# Nanobody edits against a Gossypium LRR domain-containing protein

The target was the disease resistance R13L4/SHOC-2-like LRR domain-containing protein from Gossypium, possibly a single domain of it.

Target sequence: MNLRGTIPSQLGKLSFLLSLDLSSNNFYGHLPTELGQLHRLRIIQLSYNGLNGEIPTWLGNLHRVQRLEMKNNNFTGTIHQTLVNMSNLEILNLEFNQLSVQAPSSIVNISSLKAIDPIK

Starting nanobody, numbered sequentially along the chain: QVQLQESGGGLVEAGGSLRLSCLGSGLVDSILGYGWFRQAPGKEREFVASISTIGNIINYADSVKGRFTISRDNAKNTVYLQMSSLKPEDTAVYYCAGQLEDEPDVWGQGTQVTVSS

Here is the predicted structure of the unmutated complex.
Amino acid sequence: MNLRGTIPSQLGKLSFLLSLDLSSNNFYGHLPTELGQLHRLRIIQLSYNGLNGEIPTWLGNLHRVQRLEMKNNNFTGTIHQTLVNMSNLEILNLEFNQLSVQAPSSIVNISSLKAIDPIK
Amino acid sequence: QVQLQESGGGLVEAGGSLRLSCLGSGLVDSILGYGWFRQAPGKEREFVASISTIGNIINYADSVKGRFTISRDNAKNTVYLQMSSLKPEDTAVYYCAGQLEDEPDVWGQGTQVTVSS
Repeated sequence: MNLRGTIPSQLGKLSFLLSLDLSSNNFYGHLPTELGQLHRLRIIQLSYNGLNGEIPTWLGNLHRVQRLEMKNNNFTGTIHQTLVNMSNLEILNLEFNQLSVQAPSSIVNISSLKAIDPIK
Repeated sequence: QVQLQESGGGLVEAGGSLRLSCLGSGLVDSILGYGWFRQAPGKEREFVASISTIGNIINYADSVKGRFTISRDNAKNTVYLQMSSLKPEDTAVYYCAGQLEDEPDVWGQGTQVTVSS
């Protein structure tokens, strides 16, 4: 389904979510901060959209996330060191965005991490 | 105010099927998502499945993927859990929950499902 618009902040109230897959749509705008309330999330797939802004620091509050895929968007700026708090992260994919700096070196110290796709 | 009522539980043989219903009443338009949870004796309540009213986002616990299907009938304000290929390990009290924007989650009273071997 080709959804459009911004991601609704009300999704942050869906505390039951284990997996959020909004990939391959026409979403734009920033990730709403309310998604930082979804502490049960294990999988976040937002690849292939038009999302912009910086990679949110609140992602570091999502300690159960194992897979974060956000490739092929318009994210800018830097990757903040708070992402090291995602201690269960196994897969991180931020390819094909407009990120201006390398991932913080401390990200490689996440003991659960099994794959990092290059930032391009 | 929102209320949820489960129905459809009962005794079923292993390999069988059962459909649970969760009927919403009151201010049901305020519900952002529904969840099914279950609690077996001596165990903690565990997540089974969820469906959001926003975006129709569906999640399943790994233990039920491929066997259970959650669905929603908006005209009847009802959420269903279609259970198939049932196992004795699925025996539990099944609870329906609804998520509200600015209020605590609402829970039904539960319906017993017993799967005999």

All structures here were computed rather than measured, so every effect on binding is a prediction.

## The CDR loops and the target's N-terminal segment

In the first step the binder received D29S/G55Y, and the predicted outcome was a large improvement. Position 29 in CDR1 made no steady contact as either aspartate or serine. In CDR2, G55 had also been out of contact, whereas Y55 lay against target L3, P8, L11 and F27. Covering this apolar patch with an aromatic ring was a plausible source of the gain, although this step could not separate the edits. Both were carried forward in the best design so far.

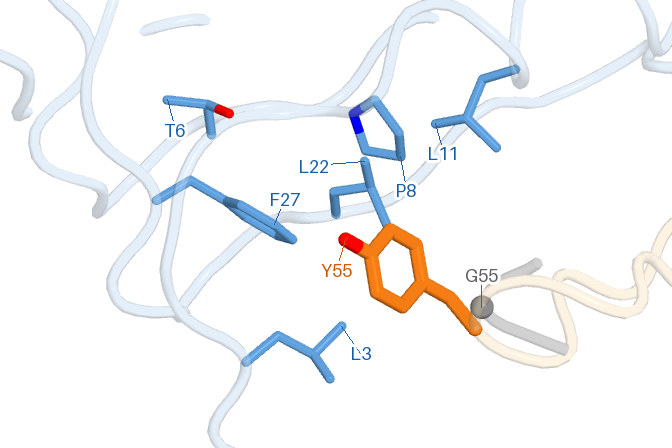
G55Y beside target L3, P8, L11 and F27, with the old side chain in gray, the new one in orange and target residues in blue. The close-ups each come from a single predicted structure, whose polar contacts are dashed; the text goes by what most predictions agree on, which may be fewer bonds.

E101D, in CDR3, was checked in silico and looked about neutral. The backbone of binder E101 had hydrogen-bonded to target K13, while D101 only grazed target Q10 and K13. Neighboring binder D102 formed a salt bridge with K13, so one polar contact may have replaced another. The edit was not kept.

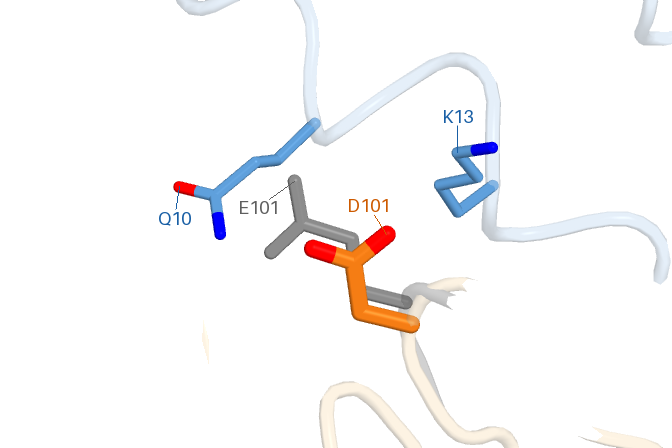
E101D with target Q10 and K13.

Per the model, G35K moved binding sharply downward from the best design so far. G35 in CDR1 had only brushed target F16. The lysine pressed against that ring and binder E101 gained contact with target K13, but framework F37 and F47 lost F16, and the salt bridge from binder D62 to target R42 disappeared. A long, charged side chain probably intruded on the space that F16 needed.

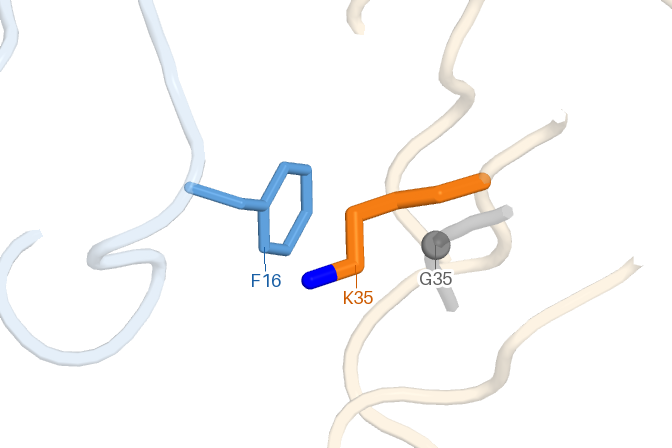
G35K with target F16.

Predicted affinity with Y55V was severely compromised. The valine touched target L11 and L22 but did not reach L3, P8 or F27, which the tyrosine had covered. Binder I54 gained target Q10, while binder S52 lost L14. Because S29 was still present, this step isolated the importance of Y55 and suggested that a small apolar side chain could not span the patch.

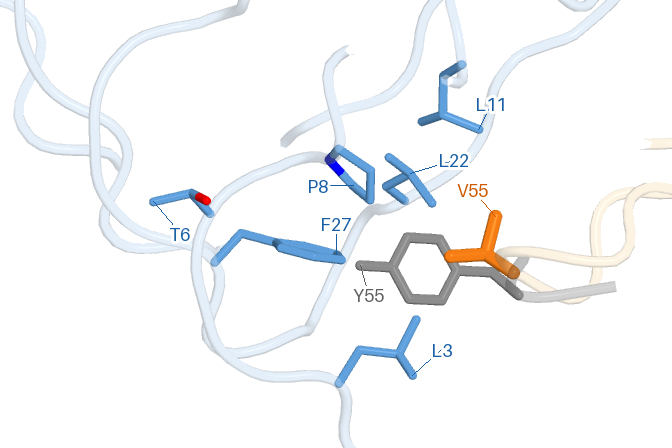
Y55V with target L3, P8, L11, L22 and F27.

G33E was introduced in CDR1, and the modeled outcome was a decline. Glycine had only skimmed target L14, whereas glutamate lay against L14 and F16 and hydrogen-bonded to the F16 backbone. Binder Q99 gained a hydrogen bond to the target S15 backbone, and D102 paired with target K13. However, binder F47 lost F16 and S52 lost L14, suggesting that the added side chain disturbed a close fit.

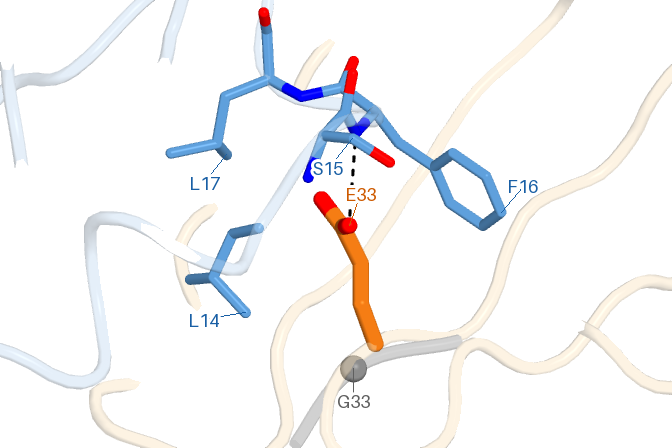
G33E with target L14, S15, F16 and L17.

Tested computationally, Y55S looked like a major downgrade. The variant could not be placed reliably on the target, so no new contacts could be assigned. Serine retained a hydroxyl group but lacked the ring that had rested on target L3, P8, L11 and F27, which pointed to the ring as the useful feature.

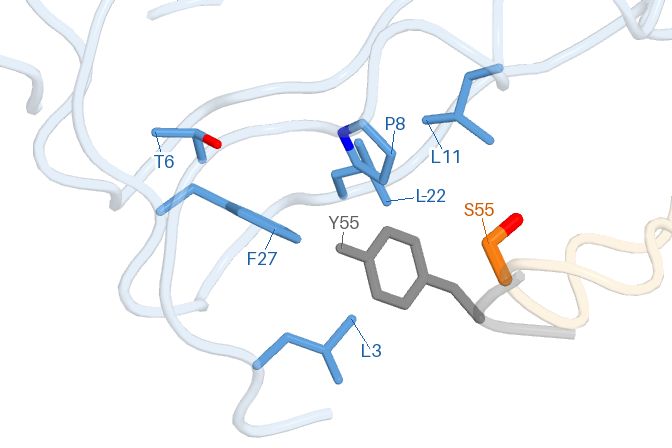
Y55S with target L3, P8, L11 and F27.

After L32H, modeled binding fell far below that of the best design so far. L32 in CDR1 had leaned against target K13, whose side chain offers a hydrocarbon stretch below its charged tip. Histidine lost that contact and only grazed target L14, although binder I54 gained Q10. A flat ring may have fitted this spot less well than a branched aliphatic group.

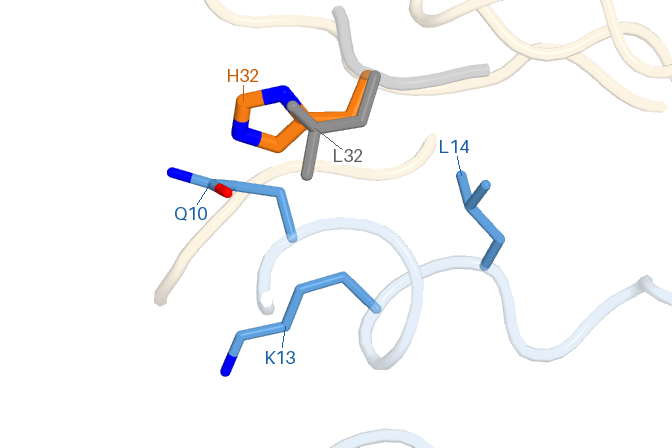
L32H with target Q10, K13 and L14.

## The binder surface facing target P8 to S19

For N59D/E101M, computed affinity was greatly reduced. N59 in CDR2 had contacted target L17, L18 and S19 and hydrogen-bonded to the backbone of the latter two. D59 kept contact with L18 but exchanged those bonds for salt bridges with target R40, R42 and R64. Binder M101 lost the backbone bond to target K13 and met P8, L11 and L22, on the side previously occupied by CDR2. The binder had evidently shifted to a different pose, and neither edit could be blamed alone.

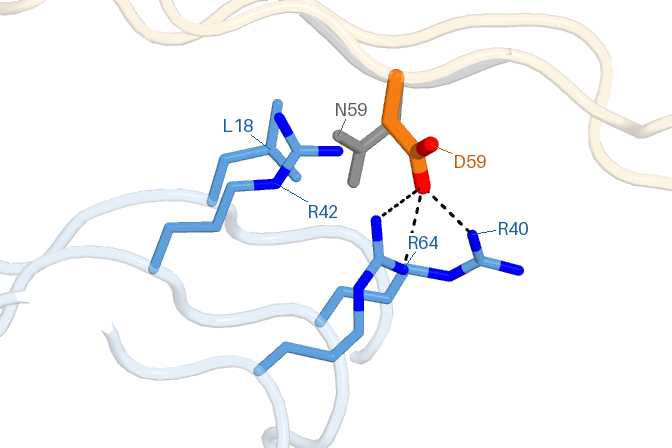
N59D with target L18, R40, R42 and R64, showing the old binder laid onto the new pose.

The binder was next given Y34F, with essentially no change in predicted binding. Either ring at this CDR1 position made only marginal contact with target F16, and binder I54 gained a contact with Q10. The tyrosine hydroxyl seemed to contribute little, and the edit was not adopted.

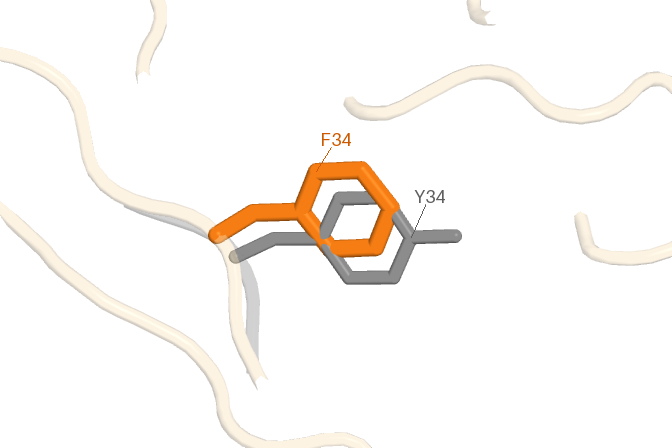
Y34F, with no target residue close enough to be drawn.

In silico, G33M/G35N appeared much weaker than the best design so far. Binder M33 made fuller contact with target L14 than glycine had, while N35 still only brushed F16. Binder D102 gained a salt bridge to target K13, but S50 and A97 lost F16, and S52 lost L14. Filling both glycine sites may have held the target away from these small residues, though the share of each edit was unresolved.

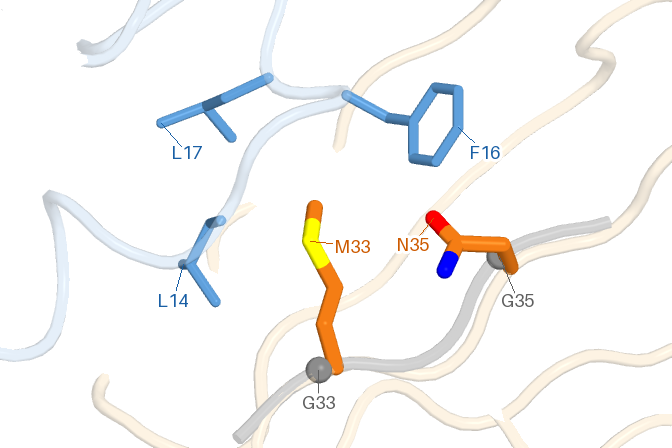
G33M/G35N with target L14, F16 and L17.

The model placed binding after G35Q/N59S well below the best design so far, by a wide margin. Binder S59 preserved the hydrogen bonds to the target L18 and S19 backbone, but of the other contacts at that position it kept only L18. Binder Q35 pressed on target F16 while F37 and F47 lost it. Target K13 also lost binder L32, although it gained a salt bridge with E101. The resemblance to G35K suggested crowding at position 35, without excluding a cost from N59S.

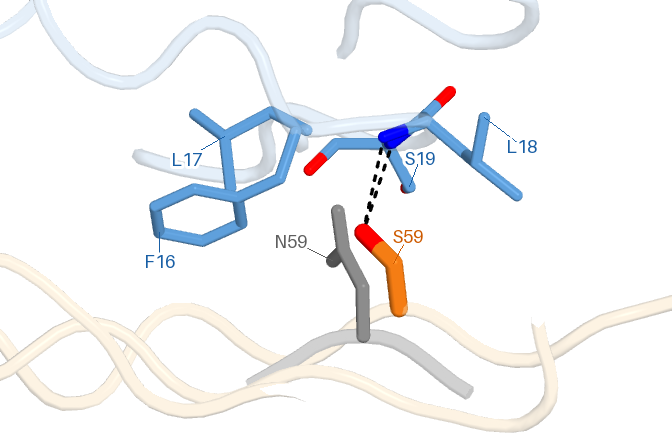
N59S with target F16, L17, L18 and S19.

Expected affinity for G33A/I54Y was heavily compromised. Binder A33 only skimmed target L14 and F16, while Y54 in CDR2 extended the isoleucine's contact with L11 to P8 and Q10. Binder Q99 gained a hydrogen bond to the target S15 backbone, and D102 a salt bridge to K13. These added contacts did not explain the decline, which could have come from either edit.

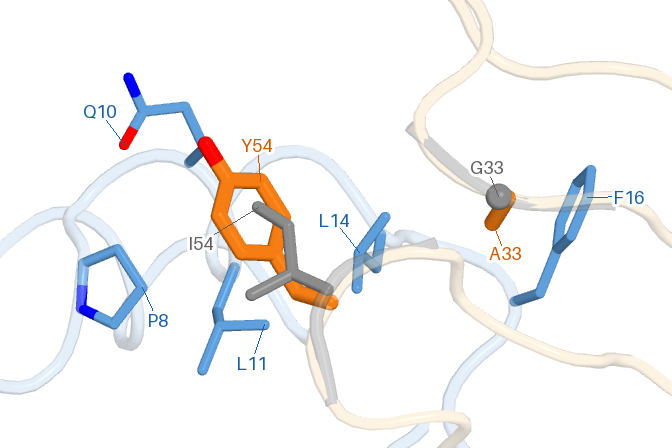
G33A/I54Y with target P8, Q10, L11, L14 and F16.

G33Y was made on its own, and the predicted result was a steep decline. Where glycine had lightly touched target L14, the tyrosine variant yielded no dependable binding arrangement. Acidic and aromatic replacements had now each done worse in isolation, consistent with either a lack of room or a need for glycine's backbone flexibility.

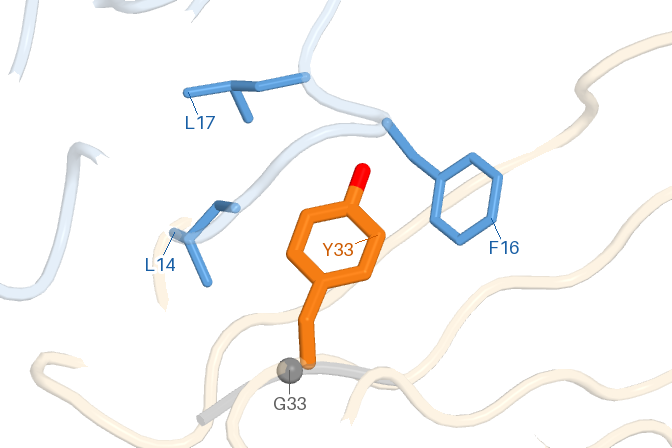
G33Y with target L14, F16 and L17.

## CDR2 and the neighboring loops

When modeled, S52G/Y55N looked like a substantial downgrade. The position of the binder became uncertain, leaving no contacts to interpret. The edits removed the CDR2 serine that had touched target L14 and replaced the ring over L3, P8, L11 and F27 with a small amide. Earlier steps suggested that losing Y55 could account for the result, so the effect of S52G remained unknown.

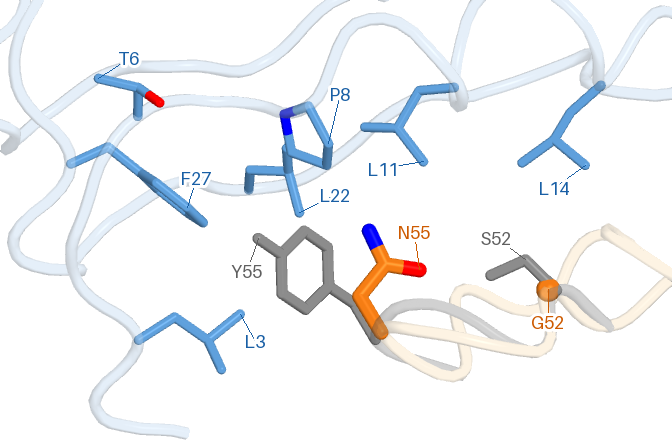
S52G/Y55N with target L3, P8, L11, L14 and F27, showing the variant laid onto the earlier design's pose.

With L32F, computed binding moved downward, though less steeply than with histidine. Binder F32 likewise gave up target K13 and only grazed L14, and a new salt bridge from binder D102 to K13 did not compensate. Since a polar ring and an apolar ring both lost the contact, leucine's shape probably mattered as well as its hydrophobicity.

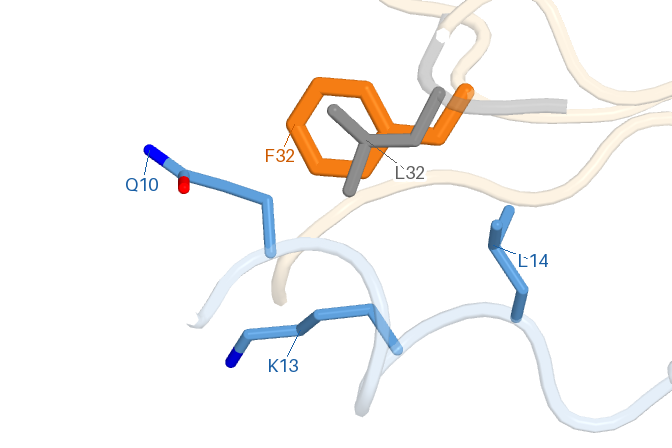
L32F with target Q10, K13 and L14.

Modeled affinity for Y55R was strongly impaired, and no trustworthy pose emerged. Arginine had the length to reach across target L3, P8, L11 and F27, but its flexible chain and charged tip were presumably poor substitutes for an aromatic face on this apolar surface.

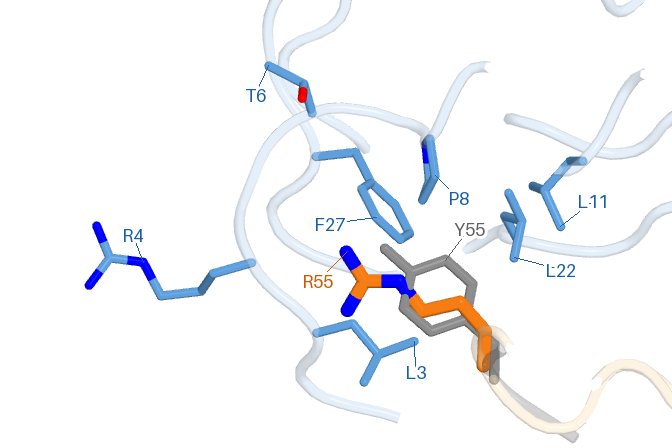
Y55R with target L3, R4, P8, L11 and F27.

CDR2 was then edited with Y55L/I57R, and the computed outcome was a large decline. The model could not settle on a placement for this variant. The edits removed the ring over the target's apolar patch and put a charge where binder I57 had contacted target L17. Either could have been costly, so leucine at position 55 was not tested in isolation.

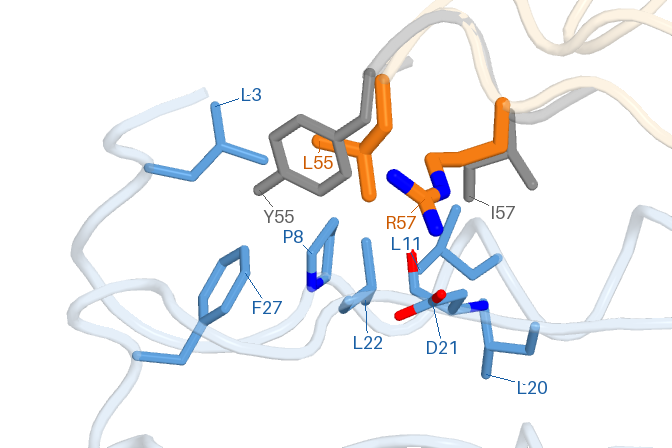
Y55L/I57R with target L3, P8, L11, L22 and F27, showing the variant laid onto the earlier design's pose.

Evaluated in silico, G98F looked like an upgrade. Neither glycine nor phenylalanine at this CDR3 position contacted the target steadily. Elsewhere, binder I54 gained target Q10, Y55 extended to L22, and framework W107 met F16. The effect therefore seemed indirect, perhaps through support of the CDR3 conformation, although the contacts did not establish a mechanism. G98F joined D29S/G55Y in the best design so far.

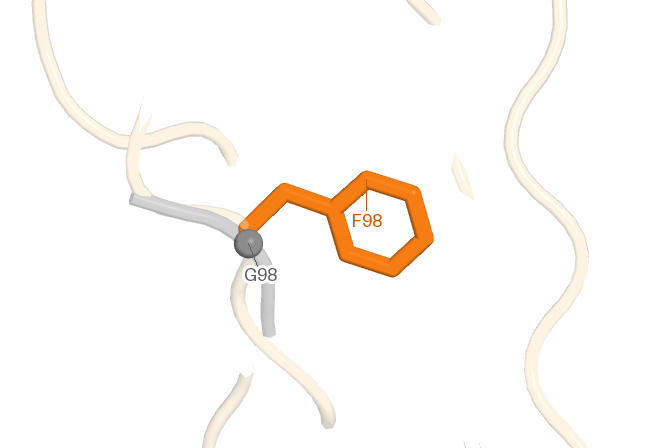
G98F, with no target residue close enough to be drawn.

Relative to that design, G33D/N59T sent predicted binding sharply downward. Binder D33 lay against target L14 and F16, where glycine had only skimmed L14. T59 kept contact with target L18 but lost S19 and the backbone hydrogen bonds made by asparagine. Binder Q99 gained a bond to the target S15 backbone and D102 paired with K13, while Y55 lost L22 and W107 lost F16. Both the replaced glycine and the missing hydrogen bonds were plausible causes, and the edits were not carried forward.

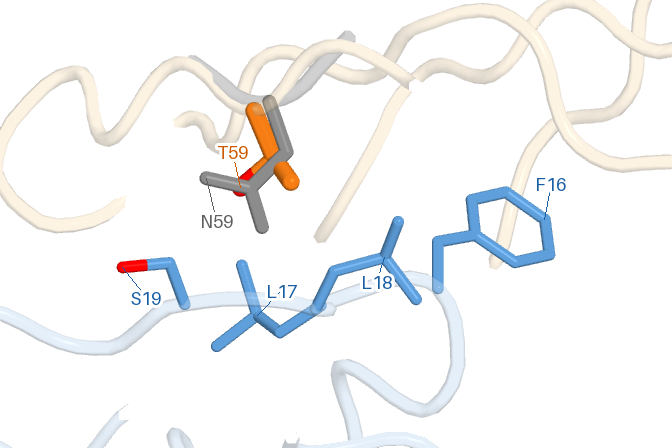
N59T with target F16, L17, L18 and S19.

## The assembled interface

The best design overall carried D29S/G55Y/G98F. It was predicted to bind far better than the starting nanobody, with a confidently modeled interface.

Final sequence: QVQLQESGGGLVEAGGSLRLSCLGSGLVSSILGYGWFRQAPGKEREFVASISTIYNIINYADSVKGRFTISRDNAKNTVYLQMSSLKPEDTAVYYCAFQLEDEPDVWGQGTQVTVSS

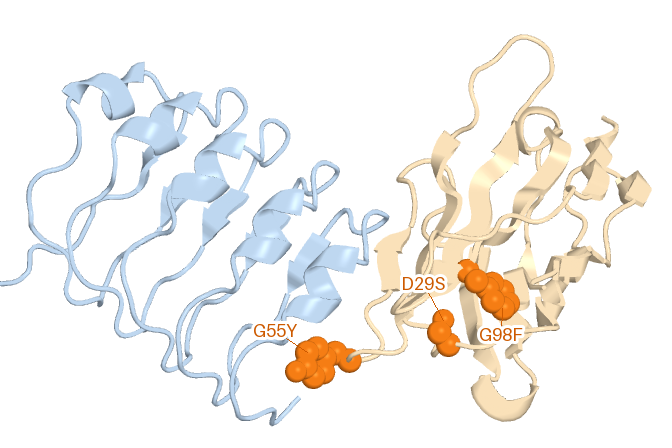
The whole final complex, with the target in pale blue, the binder in pale orange and side chains that differ from the start as orange spheres.

## What the target wants from a binder

The predictions favored a broad aromatic side chain at binder position 55, covering target L3, P8, L11, L22 and F27. Tyrosine filled this role, whereas valine, serine and arginine each did far worse, and other aromatics were not tried. Beside it, aliphatic I54 contacted target Q10 and L11, I57 contacted L17, and small S52 touched L14. Leucine was preferred over either ring tested at position 32, against target K13.

Target F16 was the other apolar center, surrounded by binder F37, S50, A97, Q99 and W107, with F47 on nearby L18. The models favored keeping glycine at binder positions 33 and 35, since every variant that replaced either did worse, though several carried a second edit. Phenylalanine was favored over glycine at position 98 despite making no steady target contact.

The polar contacts came from binder N59 bonding to the target L18 and S19 backbone, Q99 bonding to S15 and the K13 backbone, and acidic D62 pairing with R42. Keeping these was the cautious choice, as N59 was changed only alongside other edits and Q99 and D62 were never varied. E101D and Y34F were tolerated without predicted benefit. Overall, the predictions argued against removing the ring at position 55, adding side chains beside target L14 and F16 at the glycine sites, or seeking extra salt bridges at the expense of the existing apolar fit.